The target is a putative Se/S carrier protein-like domain-containing protein from Aminipila.

Target sequence: MRKKVVKLIITFADTEQAIACEKKCQEAGIGERLIPVPGQISAGCGLAWKSDVHQKEKIKAFFDKNQVQYEELYEVYLFERCANNEM

Starting nanobody, numbered sequentially along its chain: QVQLVESGGGLVQPGGSLRLSCAASGITSSIRIMGWYRQAPGKQRELVARSYNERITYYADSVKGRFTISRDNDKSTVYLQMNSLKPEDTAVYYCNIVEFFDGGTEEDESWGQGTQVTVSS

Folding the sequences together gives this model.
């Protein structure tokens, strides 16, 4: 069973920004991974950083402190598979 | 379902070369992020190389210029050409593929069981 969850999606003006974001965030344990931009979003370079929506303020602070360049933040619904015991 | 089988590992002398292959079965999406990770004894698993698409790749600094990731979408296979191997490259190497569906709103991540690479004089 899949459940609809809200995720924080960060877009970038170009691919270099996206890869730099991934490198810095992975080293710091921030967010999840780069994904293709969801079809709900018609912006950016084609790659986006996916993260937990509840970490929005932490991520924004990290981006400011570490000079992570990005285009825009979106909160979008995506599907994730449920663990059996969550139902 | 998706199964990933790595091959091409082995024992090699410093300065040598190996070519790892990851054969995937059950892949149904044409939009995939594919990569190689490695884990040495007592260390955390680390990203070695990743192919986001046919044009965009990432390499860890420790392997840049020596390793090359490539993909064959027709055969659902990802490769890692490893040249100028060093003892610090010794690790179990894992294949990783993430498939994306429905414009990227759905994803499915798969891992292989790993192949050992040992670089020793």
């Amino acid at each position: 069973m899949r459940k609809k969850v809200v995720k924080l999606i960060i877009t970038f003006a170009d691919t270099e920004q996206a890869i730099a974001c991934e490198k810095k965030c992975q080293e710091a344990g921030i967010g999840e991974r780069l994904i293709p931009v969801p079809g709900q979003i018609s912006a950016g370079c084609g790659l986006a950083w996916k993260s937990d929506v509840h970490q929005k303020e932490k991520i924004k602070a990290f981006f400011d402190k570490n000079q992570v360049q990005y285009e825009e933040l979106y909160e979008v619904y995506l599907f994730e598979r449920c663990a059996n015991n969550e139902m | 379902q998706v199964q990933l089988v790595e091959s091409g590992g082995g024992l090699v002398q410093p300065g040598g070369s190996l070519r790892l292959s990851c054969a995937a079965s059950g892949i149904t999406s044409s939009i995939r992020i594919m990569g190689w990770y490695r884990q040495a004894p007592g260390k955390q698993r680390e990203l070695v190389a990743r192919s986001y698409n046919e044009r965009i790749t990432y390499y860890a600094d420790s392997v840049k210029g020596r390793f090359t990731i490539s993909r064959d979408n027709d055969k659902s296979t990802v490769y890692l050409q490893m040249n100028s191997l060093k003892p610090e490259d010794t690790a179990v190497y894992y294949c990783n593929i993430v498939e994306f569906f429905d414009g990227g709103t759905e994803e499915d991540e798969s891992w292989g069981q790993g192949t050992q690479v040992t670089v020793s004089s």

Every structure and every effect on binding described here comes from computer prediction, and none from a laboratory measurement.

## Trial 1: position 57

We begin in the binder's CDR2, with T to E at position 57. This variant shows essentially unchanged predicted binding compared with the parent, our name for the best design so far. The swap adds a negative charge, but neither version settles convincingly on the target, so there are no contacts to interpret. We keep T57.

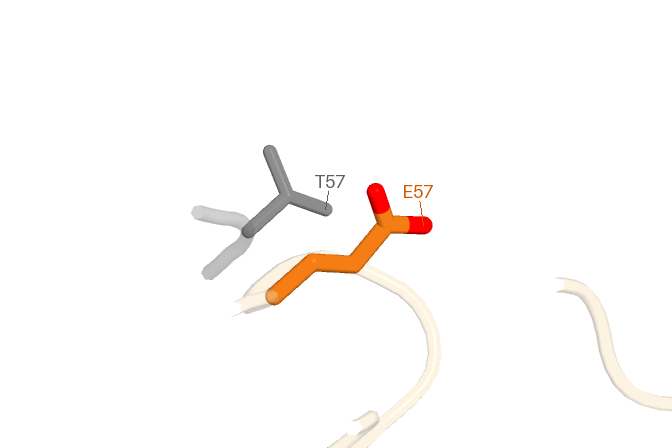
T to E at position 57, with no target residue near enough to draw; in close-ups the old side chain is gray, the new one orange and the target's residues blue. Throughout, dashed lines are the polar contacts of just the one model drawn; some don't hold up in repeat predictions, and the text doesn't count them.

## Trial 2: position 33

In this model, I to Y at position 33, in CDR1, appears to leave the binder worse at binding the target. A branched aliphatic side chain becomes a larger aromatic one. With both placements uncertain, we cannot say why that hurts. I33 stays.

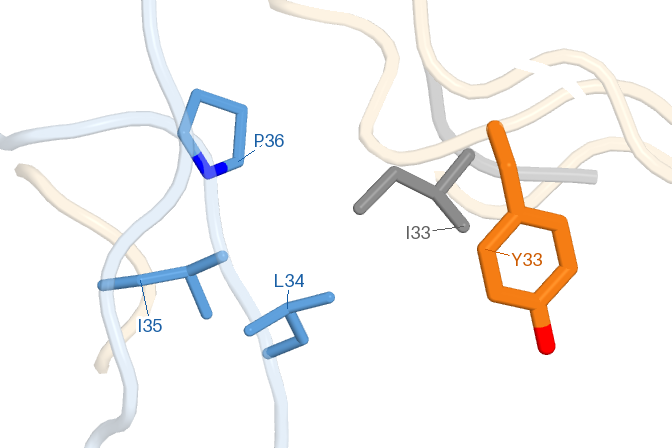
I to Y at position 33, beside target L34, I35 and P36.

## Trial 3: position 52

Compared with the parent, the binder carrying Y to M at position 52, in CDR2, shows a loss of predicted affinity. Methionine is hydrophobic, but lacks tyrosine's ring and hydroxyl. Either could matter, though we have no dependable structure to check. We keep Y52.

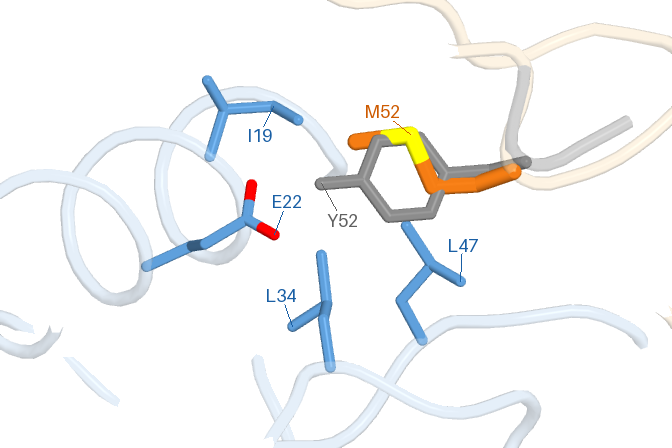
Y to M at position 52, with target I19, E22, L34 and L47.

## Trial 4: position 100

Moving to CDR3, F to R at position 100 is predicted to come out behind the parent. A hydrophobic ring gives way to a flexible, positively charged chain. The binding mode remains unresolved, so contacts cannot explain the loss. F100 stays.

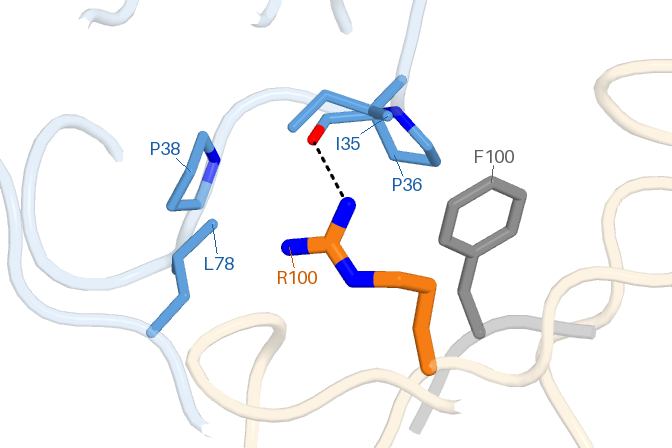
F to R at position 100, near target I35, P36, P38 and L78.

## Trial 5: position 106

The variant with E to G at position 106, in CDR3, shows about the same predicted binding. Removing the acidic side chain should loosen the loop, but the binder still finds no definite place on the target. We keep E106.

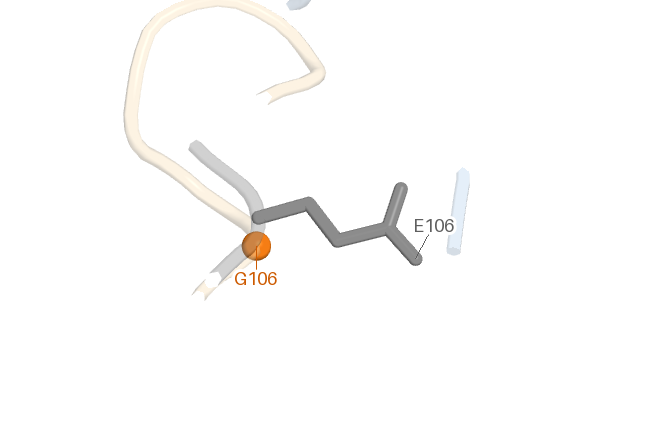
E to G at position 106, with the old binder laid onto the new pose and no target residue near enough to draw.

## Trial 6: position 52

Back in CDR2, Y to N at position 52 appears to weaken binding in the model. Again neither placement is trustworthy. A small polar residue and a hydrophobic one have both fallen short here, which suggests that tyrosine's size or ring matters. Y52 stays.

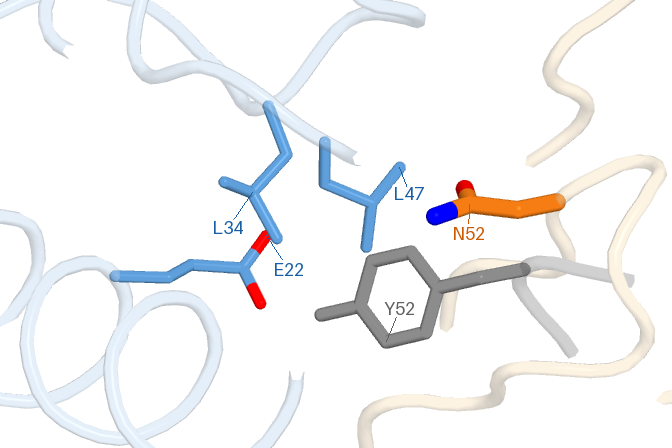
Y to N at position 52, with target E22, L34 and L47.

## Trial 7: position 105

Against the parent, the binder carrying T to D at position 105, in CDR3, shows a gain in predicted affinity. For the first time, we have a credible complex. D105 hydrogen bonds to the backbone of target G39, rests against Q40 and makes a backbone-to-backbone hydrogen bond with F79.

A short carboxylate is a good hydrogen-bond acceptor, and may help tether CDR3 to the target's G39 loop. Threonine could also make the F79 bond, so any effect there is presumably indirect. This becomes the parent.

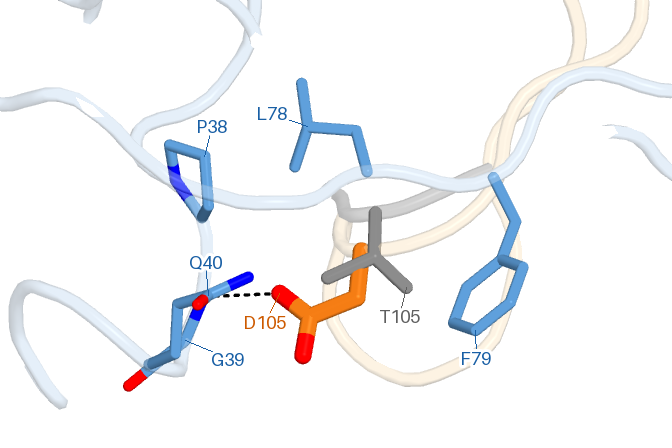
T to D at position 105, with target P38, G39, Q40, L78 and F79.

## Trial 8: position 58

Y to Q at position 58, in CDR2, is expected to fall behind the parent. The tyrosine lies against target E22, on a helix, and neighboring K23. With glutamine, the complex becomes uncertain again. A broad ring probably covers the hydrocarbon stems of those side chains better than an amide does. We keep Y58.

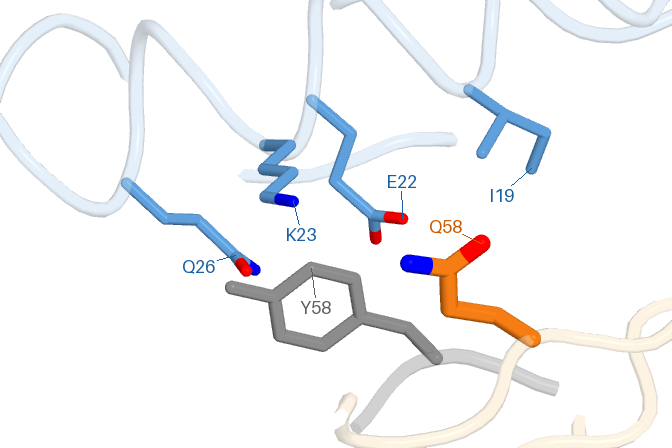
Y to Q at position 58, with target I19, E22, K23 and Q26.

## Trial 9: position 101

The variant with F to Q at position 101, in CDR3, shows reduced predicted binding. The phenylalanine leans on target R81, and without it the binder loses its well-defined placement. Aromatic rings pair well with arginine's flat, charged end, which may be what glutamine fails to replace. F101 stays.

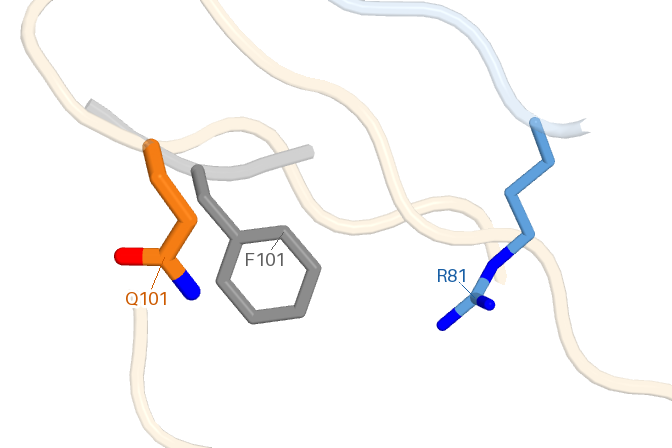
F to Q at position 101, beside target R81.

## Trial 10: position 104

In this model, G to V at position 104, in CDR3, appears to make the binder better at binding the target. Glycine only grazes target P38 and L78, and valine only grazes R2, L78 and F79, but the whole binder shifts.

Binder G103 gains a backbone-to-backbone hydrogen bond with target F79, and binder D105 now meets target V5. In CDR2, Y58 moves from target E22 to I19, while Y52 and I56 lose their packing against target E22 and L47, respectively. Valine restricts the backbone, so the gain may come from reshaping the loop. We carry V104 forward.

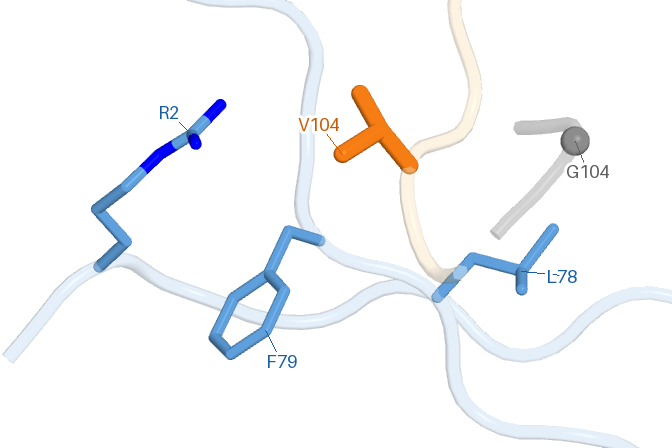
G to V at position 104, with the old binder laid onto the new pose, near target R2, L78 and F79.

## Trial 11: position 109

Relative to the parent, the binder carrying E to D at position 109, in CDR3, shows no real change in predicted affinity. Glutamate hardly reaches target R33, whereas aspartate forms a salt bridge with it. Why does that not help? Perhaps the attraction only repays the cost of pulling both charges from water. We keep E109.

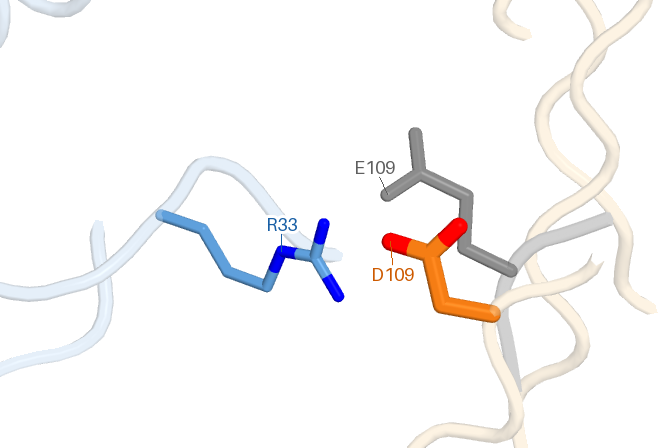
E to D at position 109, beside target R33.

## Trial 12: position 102

D to F at position 102, in CDR3, is predicted to finish level with the parent. Aspartate hydrogen bonds to the backbone of target G39, which phenylalanine merely brushes.

Elsewhere, binder I56, V98 and F101 gain contact with target L47, R33 and R81, respectively. Binder D105 escapes the like charge of target E32, while binder E107 stops packing against target R33. These changes may roughly cancel. D102 stays.

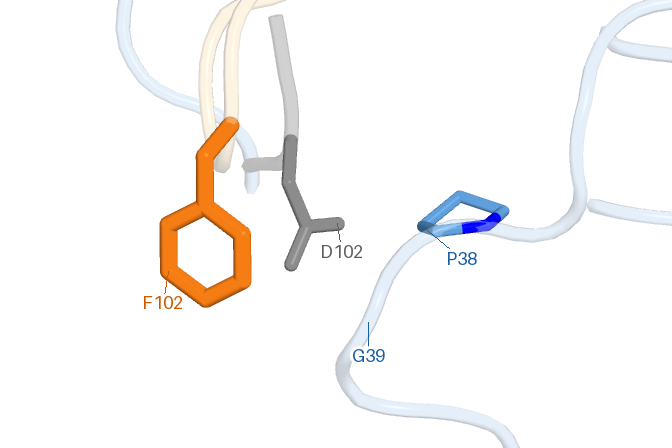
D to F at position 102, with target P38 and G39.

## Trial 13: position 104

The variant with V to Y at position 104 shows improved predicted binding. Where valine only skims the surface, tyrosine sits firmly against target R2 and F79. The longer side chain plausibly closes the gap, and its ring suits both an arginine and another aromatic. This is our new parent.

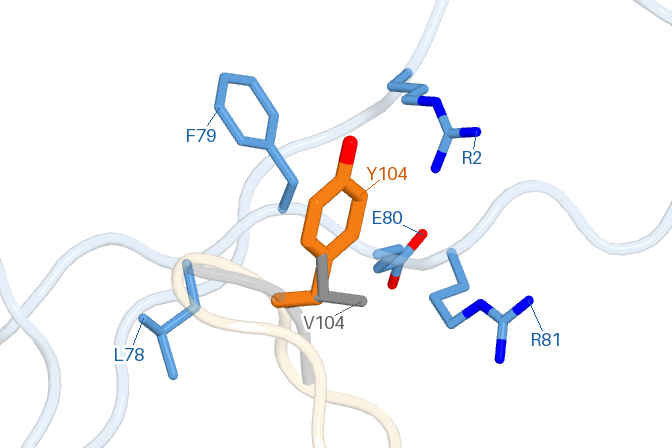
V to Y at position 104, with target R2, L78, F79, E80 and R81.

## Trial 14: position 102

In the model, D to Y at position 102 appears to leave the binder worse at binding. Tyrosine lies against target G39, but aspartate's hydrogen bond to that backbone is gone. Phenylalanine also lost the bond, on an earlier parent, and broke even, possibly through its compensating contacts. Neither ring improves on D102, so we keep it.

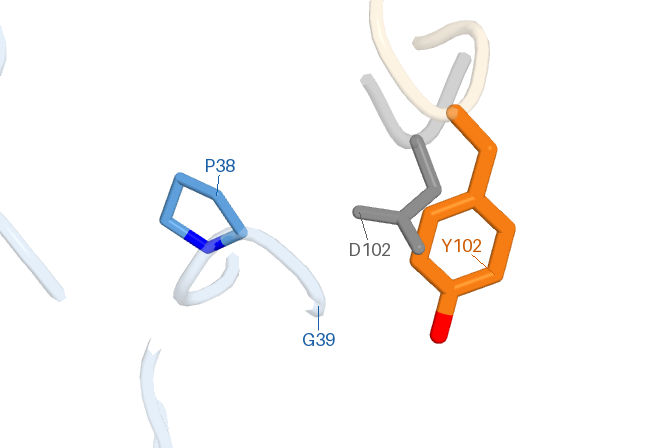
D to Y at position 102, with target P38 and G39.

## Trial 15: position 100

Compared with the parent, the binder carrying F to M at position 100 shows a loss of predicted affinity. Both side chains cover target R33, I35 and P36. Binder Y52 loses contact with target I19, although binder Y104 gains a hydrogen bond to target R2, D105 a backbone hydrogen bond to target K50, and E106 contact with target E80.

Those contacts do not clearly explain the loss. Since arginine also did worse here, this strand may prefer a rigid, flat ring to a flexible chain. F100 stays.

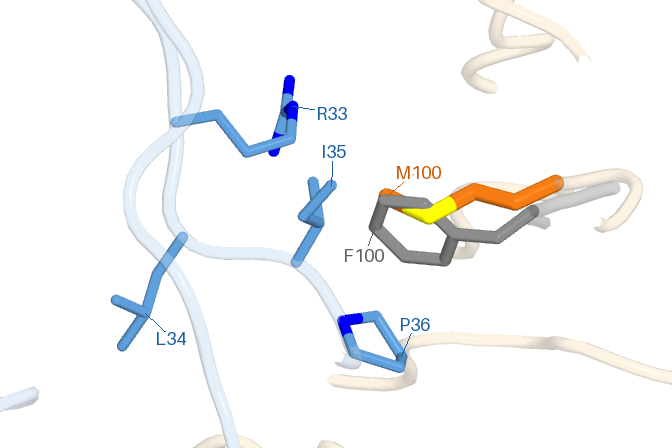
F to M at position 100, with target R33, L34, I35 and P36.

## Trial 16: position 106

E to I at position 106 is predicted to come out ahead of the parent. Both residues rest against target R81, and the glutamate, despite its charge, makes no salt bridge there. Isoleucine may fit the arginine's hydrocarbon stem better, or stiffen the loop. Glycine's neutral result, before the binder had a clear placement, hints that removing the charge alone is not enough. We adopt I106.

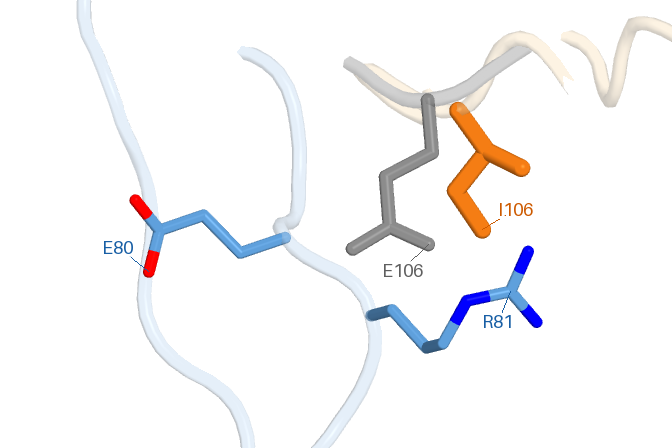
E to I at position 106, with target E80 and R81.

## Trial 17: position 31

The variant with I to L at position 31, in CDR1, shows improved predicted binding. Isoleucine touches target P36, while leucine has no consistent contact with the target, so contacts do not explain the gain. The different branching might let the binder's loops settle more comfortably. L31 goes into the parent.

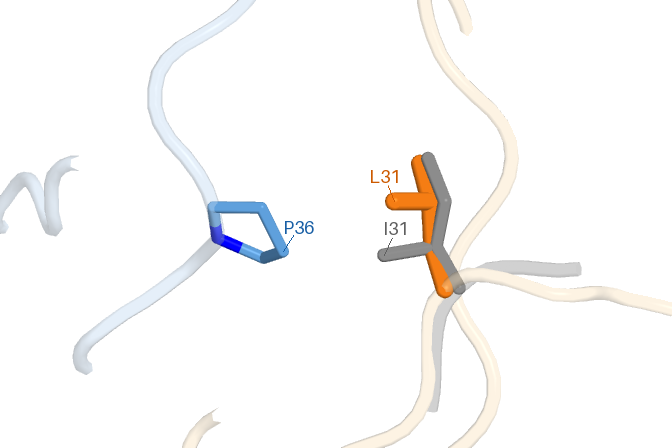
I to L at position 31, near target P36.

## Trial 18: position 98

In this model, V to I at position 98, in CDR3, appears to leave binding no better or worse. Valine sits against target R33, and isoleucine, though larger, makes only glancing contact. The position seems to tolerate either branched side chain. We keep V98.

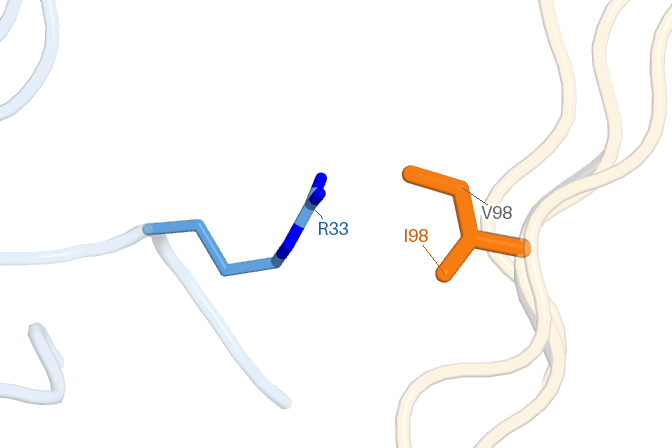
V to I at position 98, beside target R33.

## What this target wants

The best design overall carries I to L at position 31, G to Y at position 104 by way of V, T to D at position 105 and E to I at position 106. Its predicted binding is far better than the starting nanobody's, and its interface is modelled with confidence.

Final sequence: QVQLVESGGGLVQPGGSLRLSCAASGITSSLRIMGWYRQAPGKQRELVARSYNERITYYADSVKGRFTISRDNDKSTVYLQMNSLKPEDTAVYYCNIVEFFDGYDIEDESWGQGTQVTVSS

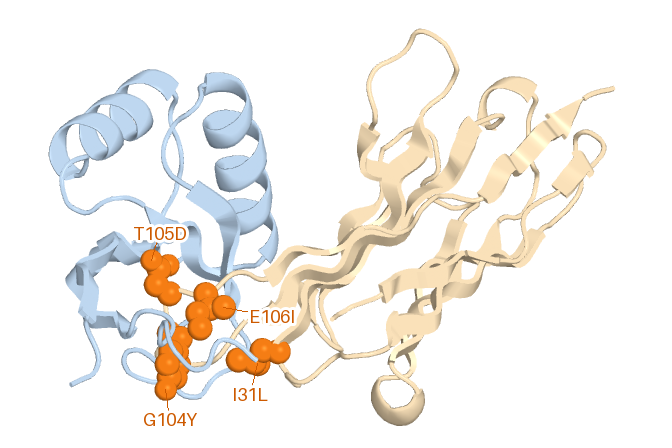
The final complex, with the target pale blue, the binder pale orange and side chains that differ from the start as orange spheres.

The predictions favor a CDR3 that combines backbone pairing, hydrophobic packing and well-placed acids. Binder G103 and D105 pair with the backbone of target F79. Position 104 favors tyrosine, which lies against F79 and hydrogen bonds to target R2. Position 100 favors phenylalanine, over target R33, I35 and P36, and position 106 favors isoleucine, against target R81.

Among the binder's acids, D105 now forms salt bridges with target K7 and K50, E107 with target R33 and K50, and D108 with target R81, although D105 and E107 sit near the like charge of target E32. Binder D102 holds the backbone of target G39.

In CDR2, the predictions favor tyrosines at 52 and 58, both against target I19, with Y52 also covering target L34 and L47 and hydrogen bonding to E22. Binder R50, N53 and I56 add, respectively, a salt bridge to target E22, a hydrogen bond to the backbone of target C45, and packing against target T15 and L47, though no swap tests them. In CDR1, leucine is preferred at 31, for reasons that remain unclear.

The predictions argue against trading the binder's rings at 52, 58, 100 and 101 for flexible or polar side chains, and against tyrosine at 33 or 102. They also caution against judging a swap by contacts alone: a new salt bridge can bring no predicted gain, while a lost contact can accompany one.